Mutating an antibody against a Rhizobacter DUF1566 domain-containing protein

The target is a DUF1566 domain-containing protein from Rhizobacter sp., possibly a single domain of it: MDDWSKSFLSLRTVRGHFDGGPWTASVDRWGGERHQAMQCLAQHASSEAATAAQIAKWMGPPEQRLRCPSVECTAFSATAGNTSEVWVYHWRGAHDRLGFVMTAGRVRAASWAYVGE

The starting antibody Fv, numbered sequentially along each chain, is: VH: DVQLQESGPSLVKPSQTLSLTCSVTGDSITSDRWSWIRKFPGNRLEYMGFVLGDGKTRYNPSLKSRISITRDTSKNQYYLDLNSVTTEDTATYYCANRGLAYWGQGTLVTVSA VL: DIVLTQSPATLSVTPGNSVSLSCRASQSVDKKLHWYQQKSHESPRLLIKYASHLESGIPSRFSGSGSGTDFTLSINSVETEDFGMYFCQQSYKFPSTFGGGTKLEIK

Modelled complex:
């Protein structure tokens, strides 16, 4: 788990195509280092019912916290009542996003929203 | 460098299925998001949909259930099928990737009786 | 769908002069607005991504600005090779949408 966290946090600082920089395989490629790190962290967080503090430790602050219910939450299959929120981490700008569906401060599920261009 | 090339028939009759191939060289189709875009007469561009590196798809709701985007990873090709076409589907069709930075040359498909 | 309105529809310019092209979105697209050039019989060419970032290989006379709903593509000292169609595109909400285009033509 520490290896995926270190990889994500390091690659999160690299400006790829979707952040206005040049195409960079480690951050932009489907199945590349950043994508794999996020998928592994998502699977682990879901299986462990990770706390918000654990997610923040592994991945840093989210780009966005969505209050649910809302239209935005449906992109992450977060249709539960008003006690749910979604912590949103960007992979490639706001186009491809990982959402942690939170209930009472713990991950219930991790879900990807792929918007496309 | 990645190169994309569209191929398929240039003429399709109404009510038939429009089928196009995008041939990709220089990278694997499992390594990106692969898109179809079309340009109508009069310069209107429409984003049609995409297929992801794991095979998942997303389609413009304006195309309803008429569109299908598939791929063959062994041939490094991905495909567009558009069912039940009308003359309003006459357009130049493009394949594209890397956040729409790379485009094929486009292929004009005319739908007429 | 987010509607992008480009103006003017046609812009006539003498080579050497500078121009600005406008794109307005029906709702905020933050900075997720991109500019393309398309010449006759060619595919679209990405010029500017994320409102203001010049794509690799594009001449520095092209620049972009704006955020939210109002965006501008500027061409400093237009060259004869710059004539053609220009489109804006938003990638903020699916489906992605394009503006109707501005035709840049010789005066």
């Amino acid at each position: 788990m520490d290896d995926w966290s270190k990889s994500f946090l390091s690659l999160r600082t690299v400006r790829g195509h979707f952040d206005g920089g040049p195409w960079t395989a480690s951050v932009d490629r489907w199945g590349g280092e950043r994508h794999q790190a996020m998928q592994c962290l998502a699977q682990h967080a879901s299986s462990e019912a990770a706390t918000a503090a654990q997610i923040a430790k592994w991945m840093g602050p989210p780009e966005q916290r969505l209050r649910c219910p809302s239209v935005e939450c449906t992109a992450f299959s977060a249709t539960a009542g008003n006690t749910s929120e979604v912590w949103v981490y960007h992979w490639r700008g706001a186009h491809d996003r990982l959402g942690f569906v939170m209930t009472a401060g713990r991950v219930r599920a991790a879900s990807w929203a792929y918007v496309g261009e | 460098d990645v190169q994309l090339q569209e191929s398929g028939p240039s003429l399709v009759k109404p009510s038939q299925t429009l089928s196009l191939t995008c041939s990709v060289t220089g990278d694997s189709i499992t390594s990106d998001r692969w898109s179809w875009i079309r340009k109508f007469p009069g310069n209107r561009l429409e984003y049609m949909g995409f297929v992801l590196g794991d095979g998942k798809t997303r389609y413009n709701p304006s195309l309803k259930s008429r569109i299908s985007i598939t791929r063959d990873t062994s041939k490094n090709q991905y495909y567009l099928d558009l069912n039940s076409v009308t003359t309003e589907d006459t357009a130049t069709y493009y394949c594209a990737n890397r956040g729409l930075a790379y485009w094929g040359q486009g292929t004009l498909v005319t739908v007429s009786a | 769908d987010i509607v992008l309105t480009q103006s003017p529809a046609t812009l006539s310019v003498t080579p050497g002069n500078s121009v600005s092209l406008s794109c307005r979105a029906s709702q905020s697209v933050d900075k997720k607005l991109h500019w393309y050039q398309q010449k006759s019989h060619e595919s679209p060419r990405l010029l500017i991504k994320y409102a203001s970032h010049l794509e690799s290989g594009i001449p520095s006379r092209f620049s972009g600005s704006g955020s939210g709903t109002d965006f501008t593509l500027s061409i400093n000292s237009v060259e004869t090779e710059d004539f053609g169609m220009y489109f804006c595109q938003q990638s903020y909400k699916f489906p992605s949408t394009f503006g109707g285009g501005t035709k840049l033509e010789i005066k």

Every structure and binding change described here is a computer prediction, not a measurement.

Relative to the starting design, the first reference, is heavy-chain R98K a tighter or a looser binder? Much looser, the model predicts. Heavy-chain Arg98, in CDR-H3, rests against target Trp23 and hydrogen-bonds through its backbone to target His17. With lysine, no reliable complex emerges. Since the charge is kept, arginine's flat guanidinium group, which suits an aromatic neighbor, may be what matters.

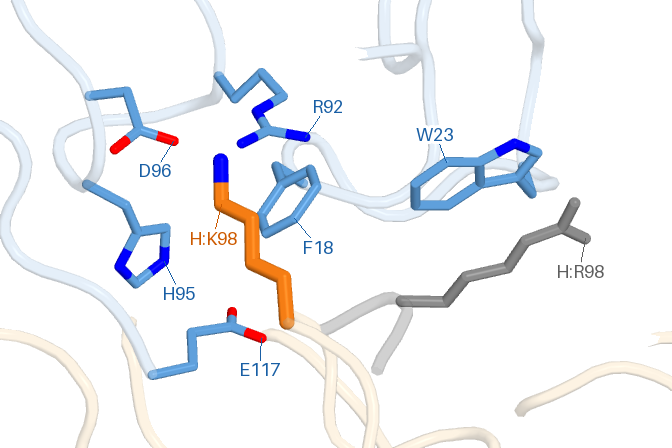
Heavy-chain R98K laid onto the reference pose near target Trp23 and Arg92, with the old side chain gray, the new one orange and target residues blue. Throughout, dashed lines are the polar contacts of just the one model drawn; a bond that most other predictions lack is treated as absent in the text.

Would one regret ordering light-chain E55Y with S91E? Probably, as predicted binding falls sharply. Light-chain Glu55 in CDR-L2 only grazes target His17, while Ser91 in CDR-L3 hydrogen-bonds to target His95 and lies against Glu117. The mutant finds no dependable pose. A glutamate beside target Glu117 could be repelled, though the two mutations are not tested apart.

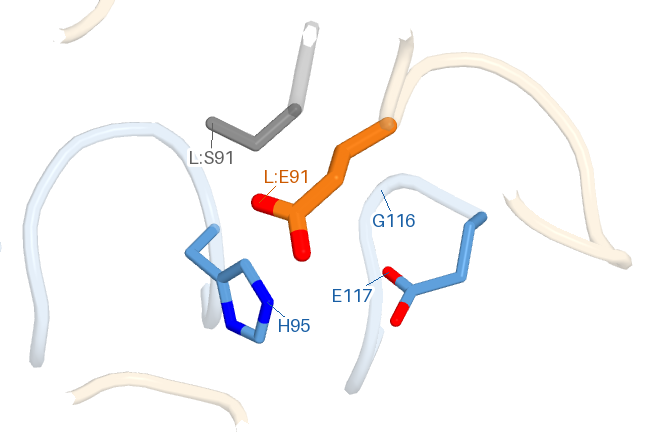
Light-chain S91E beside target His95, Gly116 and Glu117.

Does heavy-chain D32G with R98A improve binding, or is it a liability? It is a large predicted liability. Heavy-chain Asp32 in CDR-H1 and Arg98 both lean on target Trp23, and the model cannot place the mutant with confidence. Glycine and alanine presumably leave that ring poorly covered.

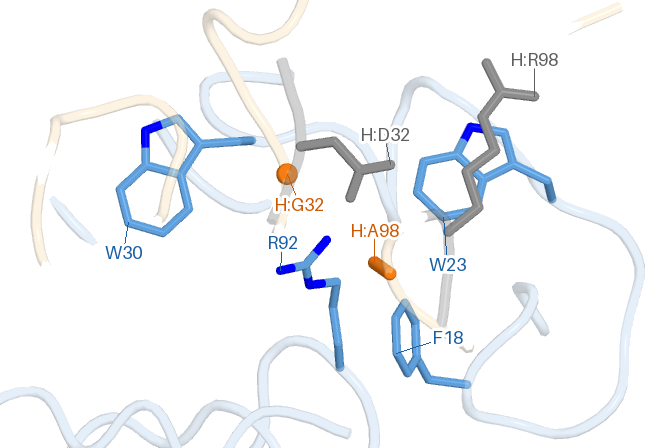
Heavy-chain R98A and D32G laid onto the reference pose near target Phe18, Trp23 and Trp30.

What do heavy-chain G99I and light-chain Y50D do to target engagement? They probably weaken it greatly. Heavy-chain Gly99 in CDR-H3 brushes target His17, Phe18 and Glu117. Light-chain Tyr50 in CDR-L2 sits against target Phe18 and His95 and hydrogen-bonds to the latter. No convincing pose survives. Isoleucine may crowd a tight space, and aspartate replaces an aromatic surface with a charge, so either could be responsible.

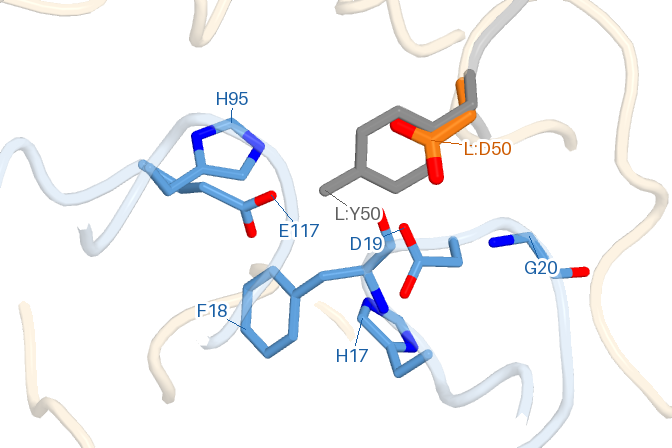
Light-chain Y50D laid onto the reference pose near target Phe18, Asp19 and His95.

Is light-chain K32E a tighter or a looser binder than the reference? Tighter, by prediction. Light-chain Lys32 in CDR-L1 merely touches target Ala94, whereas glutamate hydrogen-bonds to the Ala94 backbone and to His95. Light-chain Tyr50 gives up its contact with His95 in the exchange. A carboxylate seems the better partner for the hydrogen-bond donors on this target loop, and the mutant becomes the reference.

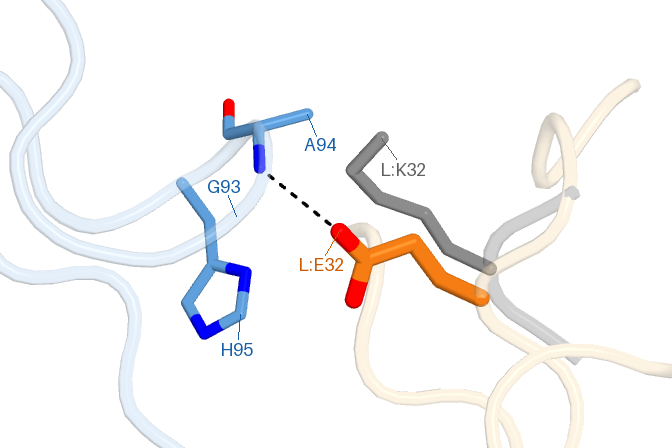
Light-chain K32E beside target Gly93, Ala94 and His95.

Would one regret ordering heavy-chain T30V and D54V with light-chain K93M and F94M? Probably, since computed binding is far worse. Heavy-chain Asp54 in CDR-H2 lies against target Trp30, which Thr30 in CDR-H1 just reaches. In CDR-L3, light-chain Phe94 rests on target Val115 and Lys93 skims it. The mutant has no trustworthy pose. Hydrophobic side chains do not automatically suit hydrophobic neighbors, although no single mutation can be blamed.

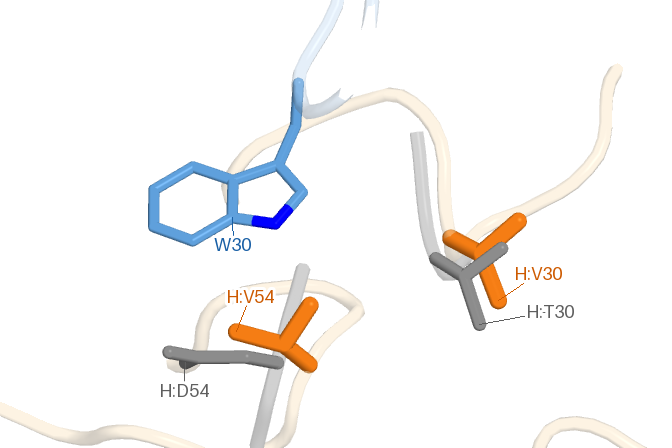
Heavy-chain D54V and T30V laid onto the reference pose around target Trp30.

Does heavy-chain R98S help binding or hurt it? It is predicted to hurt badly. The arginine's contacts with target Trp23 and His17 give way to an uncertain pose. Serine could in principle make the same backbone hydrogen bond, which again points to the arginine side chain as the important feature.

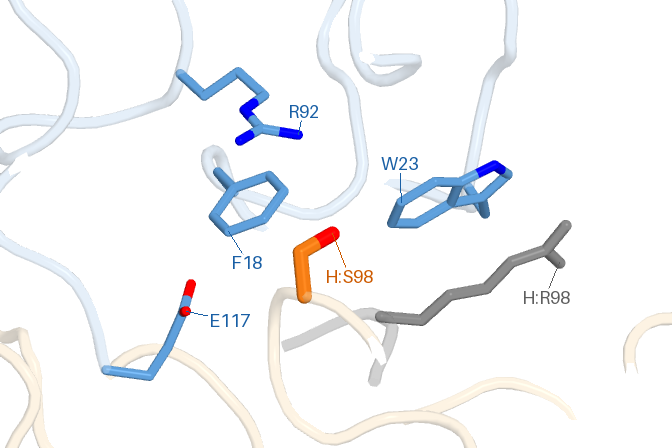
Heavy-chain R98S near target Phe18, Trp23, Arg92 and Glu117.

How does heavy-chain L100F affect target engagement? Engagement is expected to be much weaker. Heavy-chain Leu100 in CDR-H3 touches target Glu117, and with phenylalanine the model settles on no clear complex. The larger, rigid ring may not fit beside the target's terminal residue.

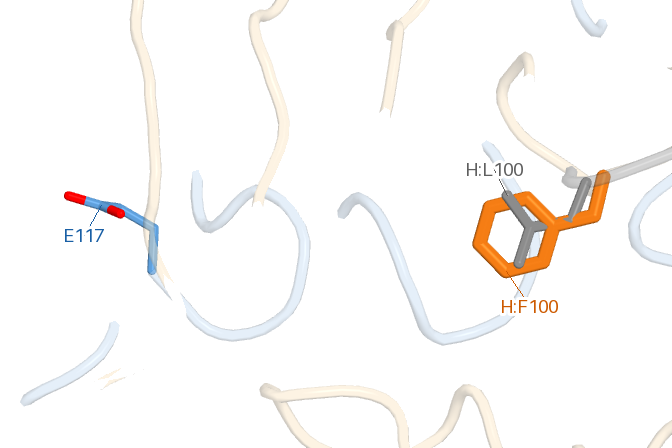
Heavy-chain L100F next to target Glu117.

Against the reference, is light-chain H53T tighter or looser? Far looser in the model. Light-chain His53 in CDR-L2 lies against target Gly20, and so does threonine. Hydrogen bonds even appear elsewhere, from heavy-chain Ser31 to target Arg29 and from light-chain Tyr50 to the backbone of target Phe18. These contacts do not explain the loss.

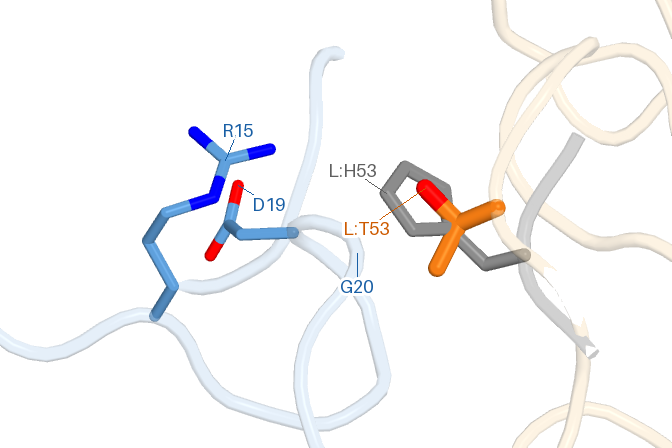
Light-chain H53T near target Arg15, Asp19 and Gly20.

Would one regret ordering heavy-chain D32E, R33Y and D54N with light-chain F94Y? Probably, because predicted binding drops steeply. Heavy-chain Arg33 in CDR-H1 forms a salt bridge with target Asp96 and touches Gly116, despite lying near the like-charged Arg92. Heavy-chain Asp32 grazes target Trp23, Trp30 and Arg92, Asp54 meets Trp30, and light-chain Phe94 meets target Val115. The mutant yields no credible pose. Tyrosine cannot keep the salt bridge, making R33Y a plausible but unproven cause.

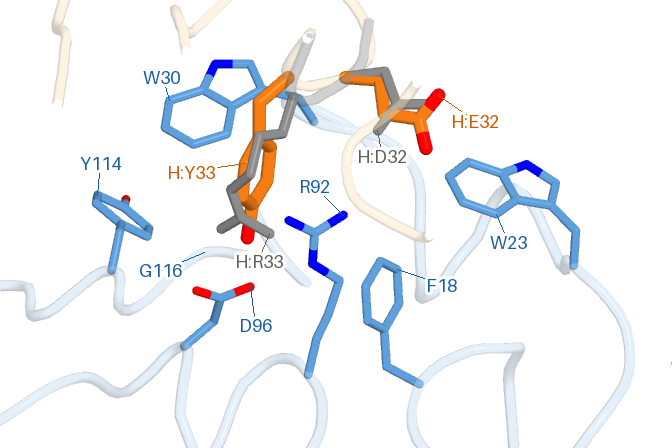
Heavy-chain R33Y and D32E laid onto the reference pose near target Trp23, Arg92 and Asp96.

Is heavy-chain G99W with light-chain Y50V an improvement or a liability? A large liability, according to the model. Tryptophan presses against target His17, Phe18 and Arg92, where glycine made only glancing contacts, and valine still reaches target Phe18 as tyrosine did. Light-chain Tyr92 also gains contact with target Ala94. However, heavy-chain Arg98 now sits near the like-charged target Arg29, and heavy-chain Ser31 loses its backbone hydrogen bond with target Trp30. The added bulk may shift the interface, though the loss of the tyrosine could matter too.

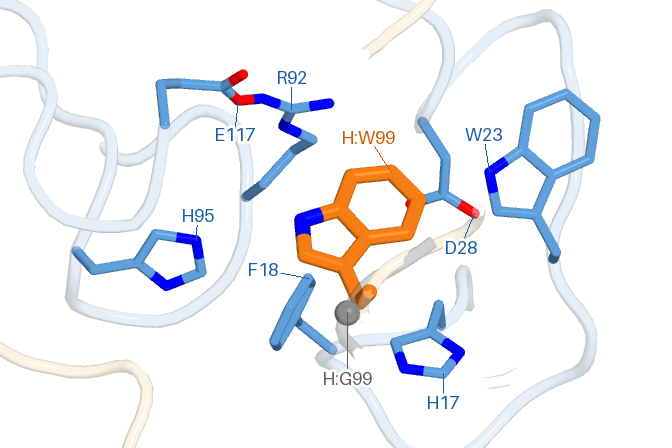
Heavy-chain G99W among target His17, Phe18 and Arg92.

What follows for target engagement from heavy-chain L52N with T57V? Probably much stronger engagement. In CDR-H2, Leu52 touches target Trp30 and Tyr114, while asparagine keeps only Trp30, and position 57 has no lasting target contact either way. Heavy-chain Arg58 moves its hydrogen bond from the backbone of target Tyr114 to that of Val115. Light-chain His53 gains a hydrogen bond to target Arg15, and light-chain Ser96 a backbone one with target Glu117, while light-chain Glu32 loses its bond to target Ala94. The pair may let the antibody seat better, but neither mutation can be credited alone. This mutant is the new reference.

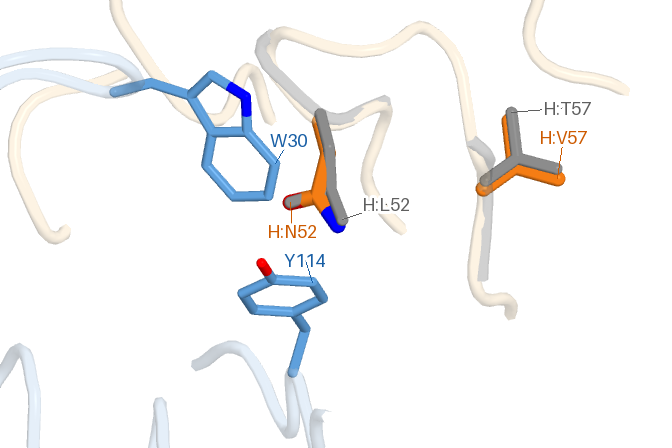
Heavy-chain L52N and T57V with target Trp30 and Tyr114.

Compared with the reference, does heavy-chain S31G bind more tightly or more loosely? Neither, as predicted affinity is about the same. Glycine in CDR-H1 gives up serine's contact with target Arg29 but keeps the backbone hydrogen bond with Trp30. Light-chain Glu32 regains its bond to target Ala94, and light-chain His53 loses its bond to target Arg15. The serine side chain appears dispensable, and the reference stands.

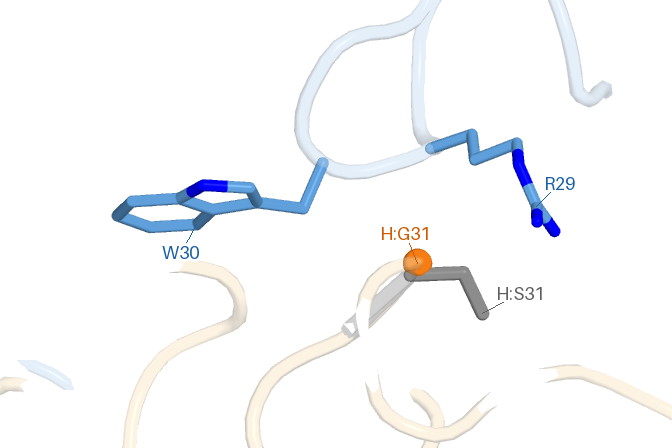
Heavy-chain S31G beside target Arg29 and Trp30.

Would one regret ordering heavy-chain S31G, W34Y and L100A with light-chain L54R? No, predicted binding improves. Heavy-chain Gly31 again keeps only the backbone bond with target Trp30. Heavy-chain position 34 and light-chain position 54 make no sustained target contact before or after. Alanine drops heavy-chain Leu100's contact with target Glu117, heavy-chain Tyr47 and light-chain Ser96 also stop resting on that residue, and heavy-chain Phe50 leaves target Val115. These losses do not account for a gain. Because S31G alone is neutral, the benefit probably involves the other mutations, perhaps through relief of crowding. The whole set passes into the reference.

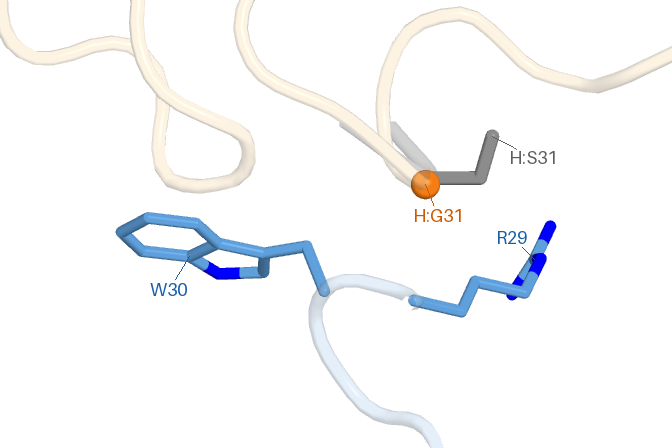
Heavy-chain S31G with target Arg29 and Trp30.

Does heavy-chain R98Q improve binding, or is it a liability? It is a predicted liability. Glutamine touches target Glu117 but keeps neither the contact with Trp23 nor the backbone bond to His17. Like lysine and serine, it seems unable to replace arginine against the tryptophan, so the reference is kept.

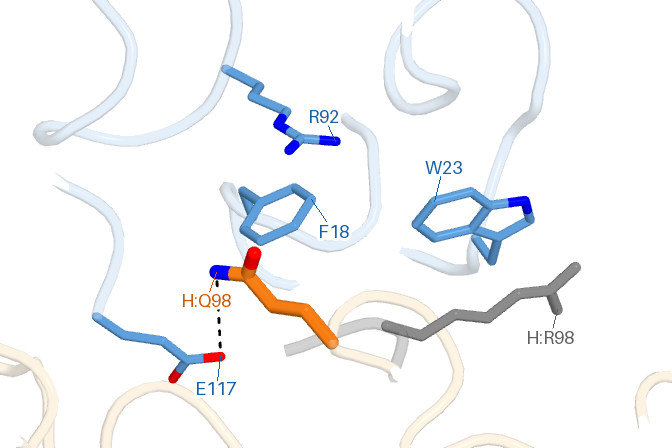
Heavy-chain R98Q near target Phe18, Trp23 and Glu117.

What do heavy-chain G31D and light-chain K49N mean for target engagement? Probably weaker engagement. Aspartate keeps the backbone bond with target Trp30 and adds a salt bridge to Arg29. Light-chain Lys49, a framework residue, hydrogen-bonds to target His17 and the Gly21 backbone and lies along His17 and Gly20. The shorter asparagine reaches only His17, bonding to its backbone, and light-chain Tyr50 slides from target Phe18 to Asp19 and Gly20. The reduced hold on this loop may outweigh the new salt bridge, though the mutations are not separated.

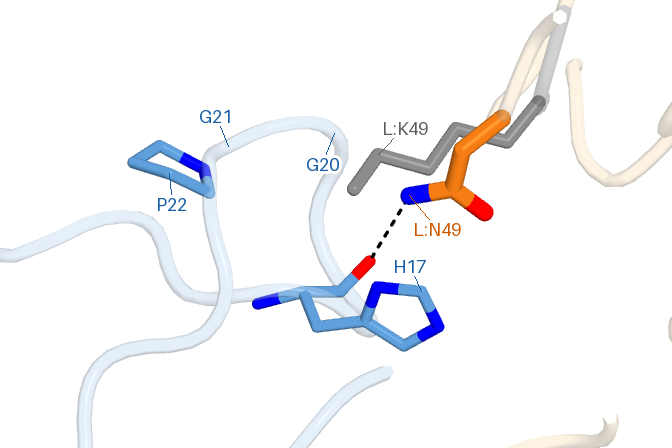
Light-chain K49N beside target His17, Gly20, Gly21 and Pro22.

The best design overall carries heavy-chain S31G, W34Y, L52N, T57V and L100A with light-chain K32E and L54R. It has a confidently modelled interface and is predicted to bind far better than the start: VH: DVQLQESGPSLVKPSQTLSLTCSVTGDSITGDRYSWIRKFPGNRLEYMGFVNGDGKVRYNPSLKSRISITRDTSKNQYYLDLNSVTTEDTATYYCANRGAAYWGQGTLVTVSA VL: DIVLTQSPATLSVTPGNSVSLSCRASQSVDKELHWYQQKSHESPRLLIKYASHRESGIPSRFSGSGSGTDFTLSINSVETEDFGMYFCQQSYKFPSTFGGGTKLEIK

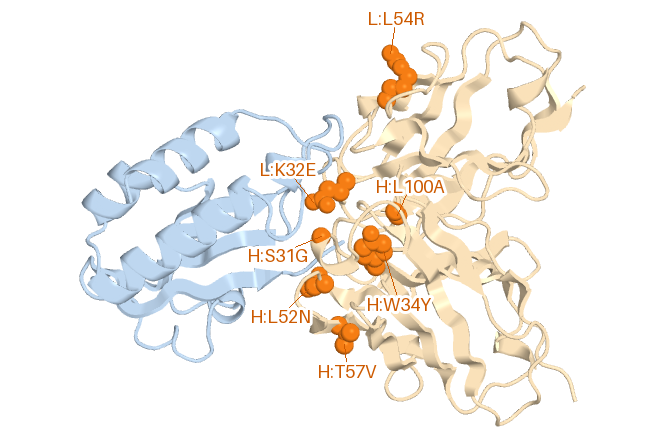
The whole final complex, with the target pale blue, the antibody pale orange and side chains that differ from the start as orange spheres.

The predictions favor a binder that holds the target from His17 to Trp23. The clearest preference is for arginine at heavy-chain 98, against target Trp23, where lysine, serine and glutamine all fall short. Histidine is preferred to threonine at light-chain 53, beside target Gly20. The long light-chain Lys49, the aromatic light-chain Tyr50 and the small heavy-chain Gly99 also look worth keeping, although they are changed only alongside other mutations.

Elsewhere the favored design pairs opposite charges, with heavy-chain Asp27, Asp32 and Arg33 meeting target Arg29, Arg92 and Asp96, respectively. Target His95 is better served by glutamate than lysine at light-chain 32, even with Glu117 nearby, and also bonds to the backbone of light-chain Ser91. Target Trp30 takes a backbone bond from heavy-chain 31, where glycine suffices, and is flanked by the polar heavy-chain Asn52 and Asp54, while heavy-chain Arg58 bonds to the backbone of target Val115. The predictions argue against phenylalanine at heavy-chain 100 and, less firmly, against bulk at heavy-chain 99 or an acid at light-chain 91, all close to target Glu117.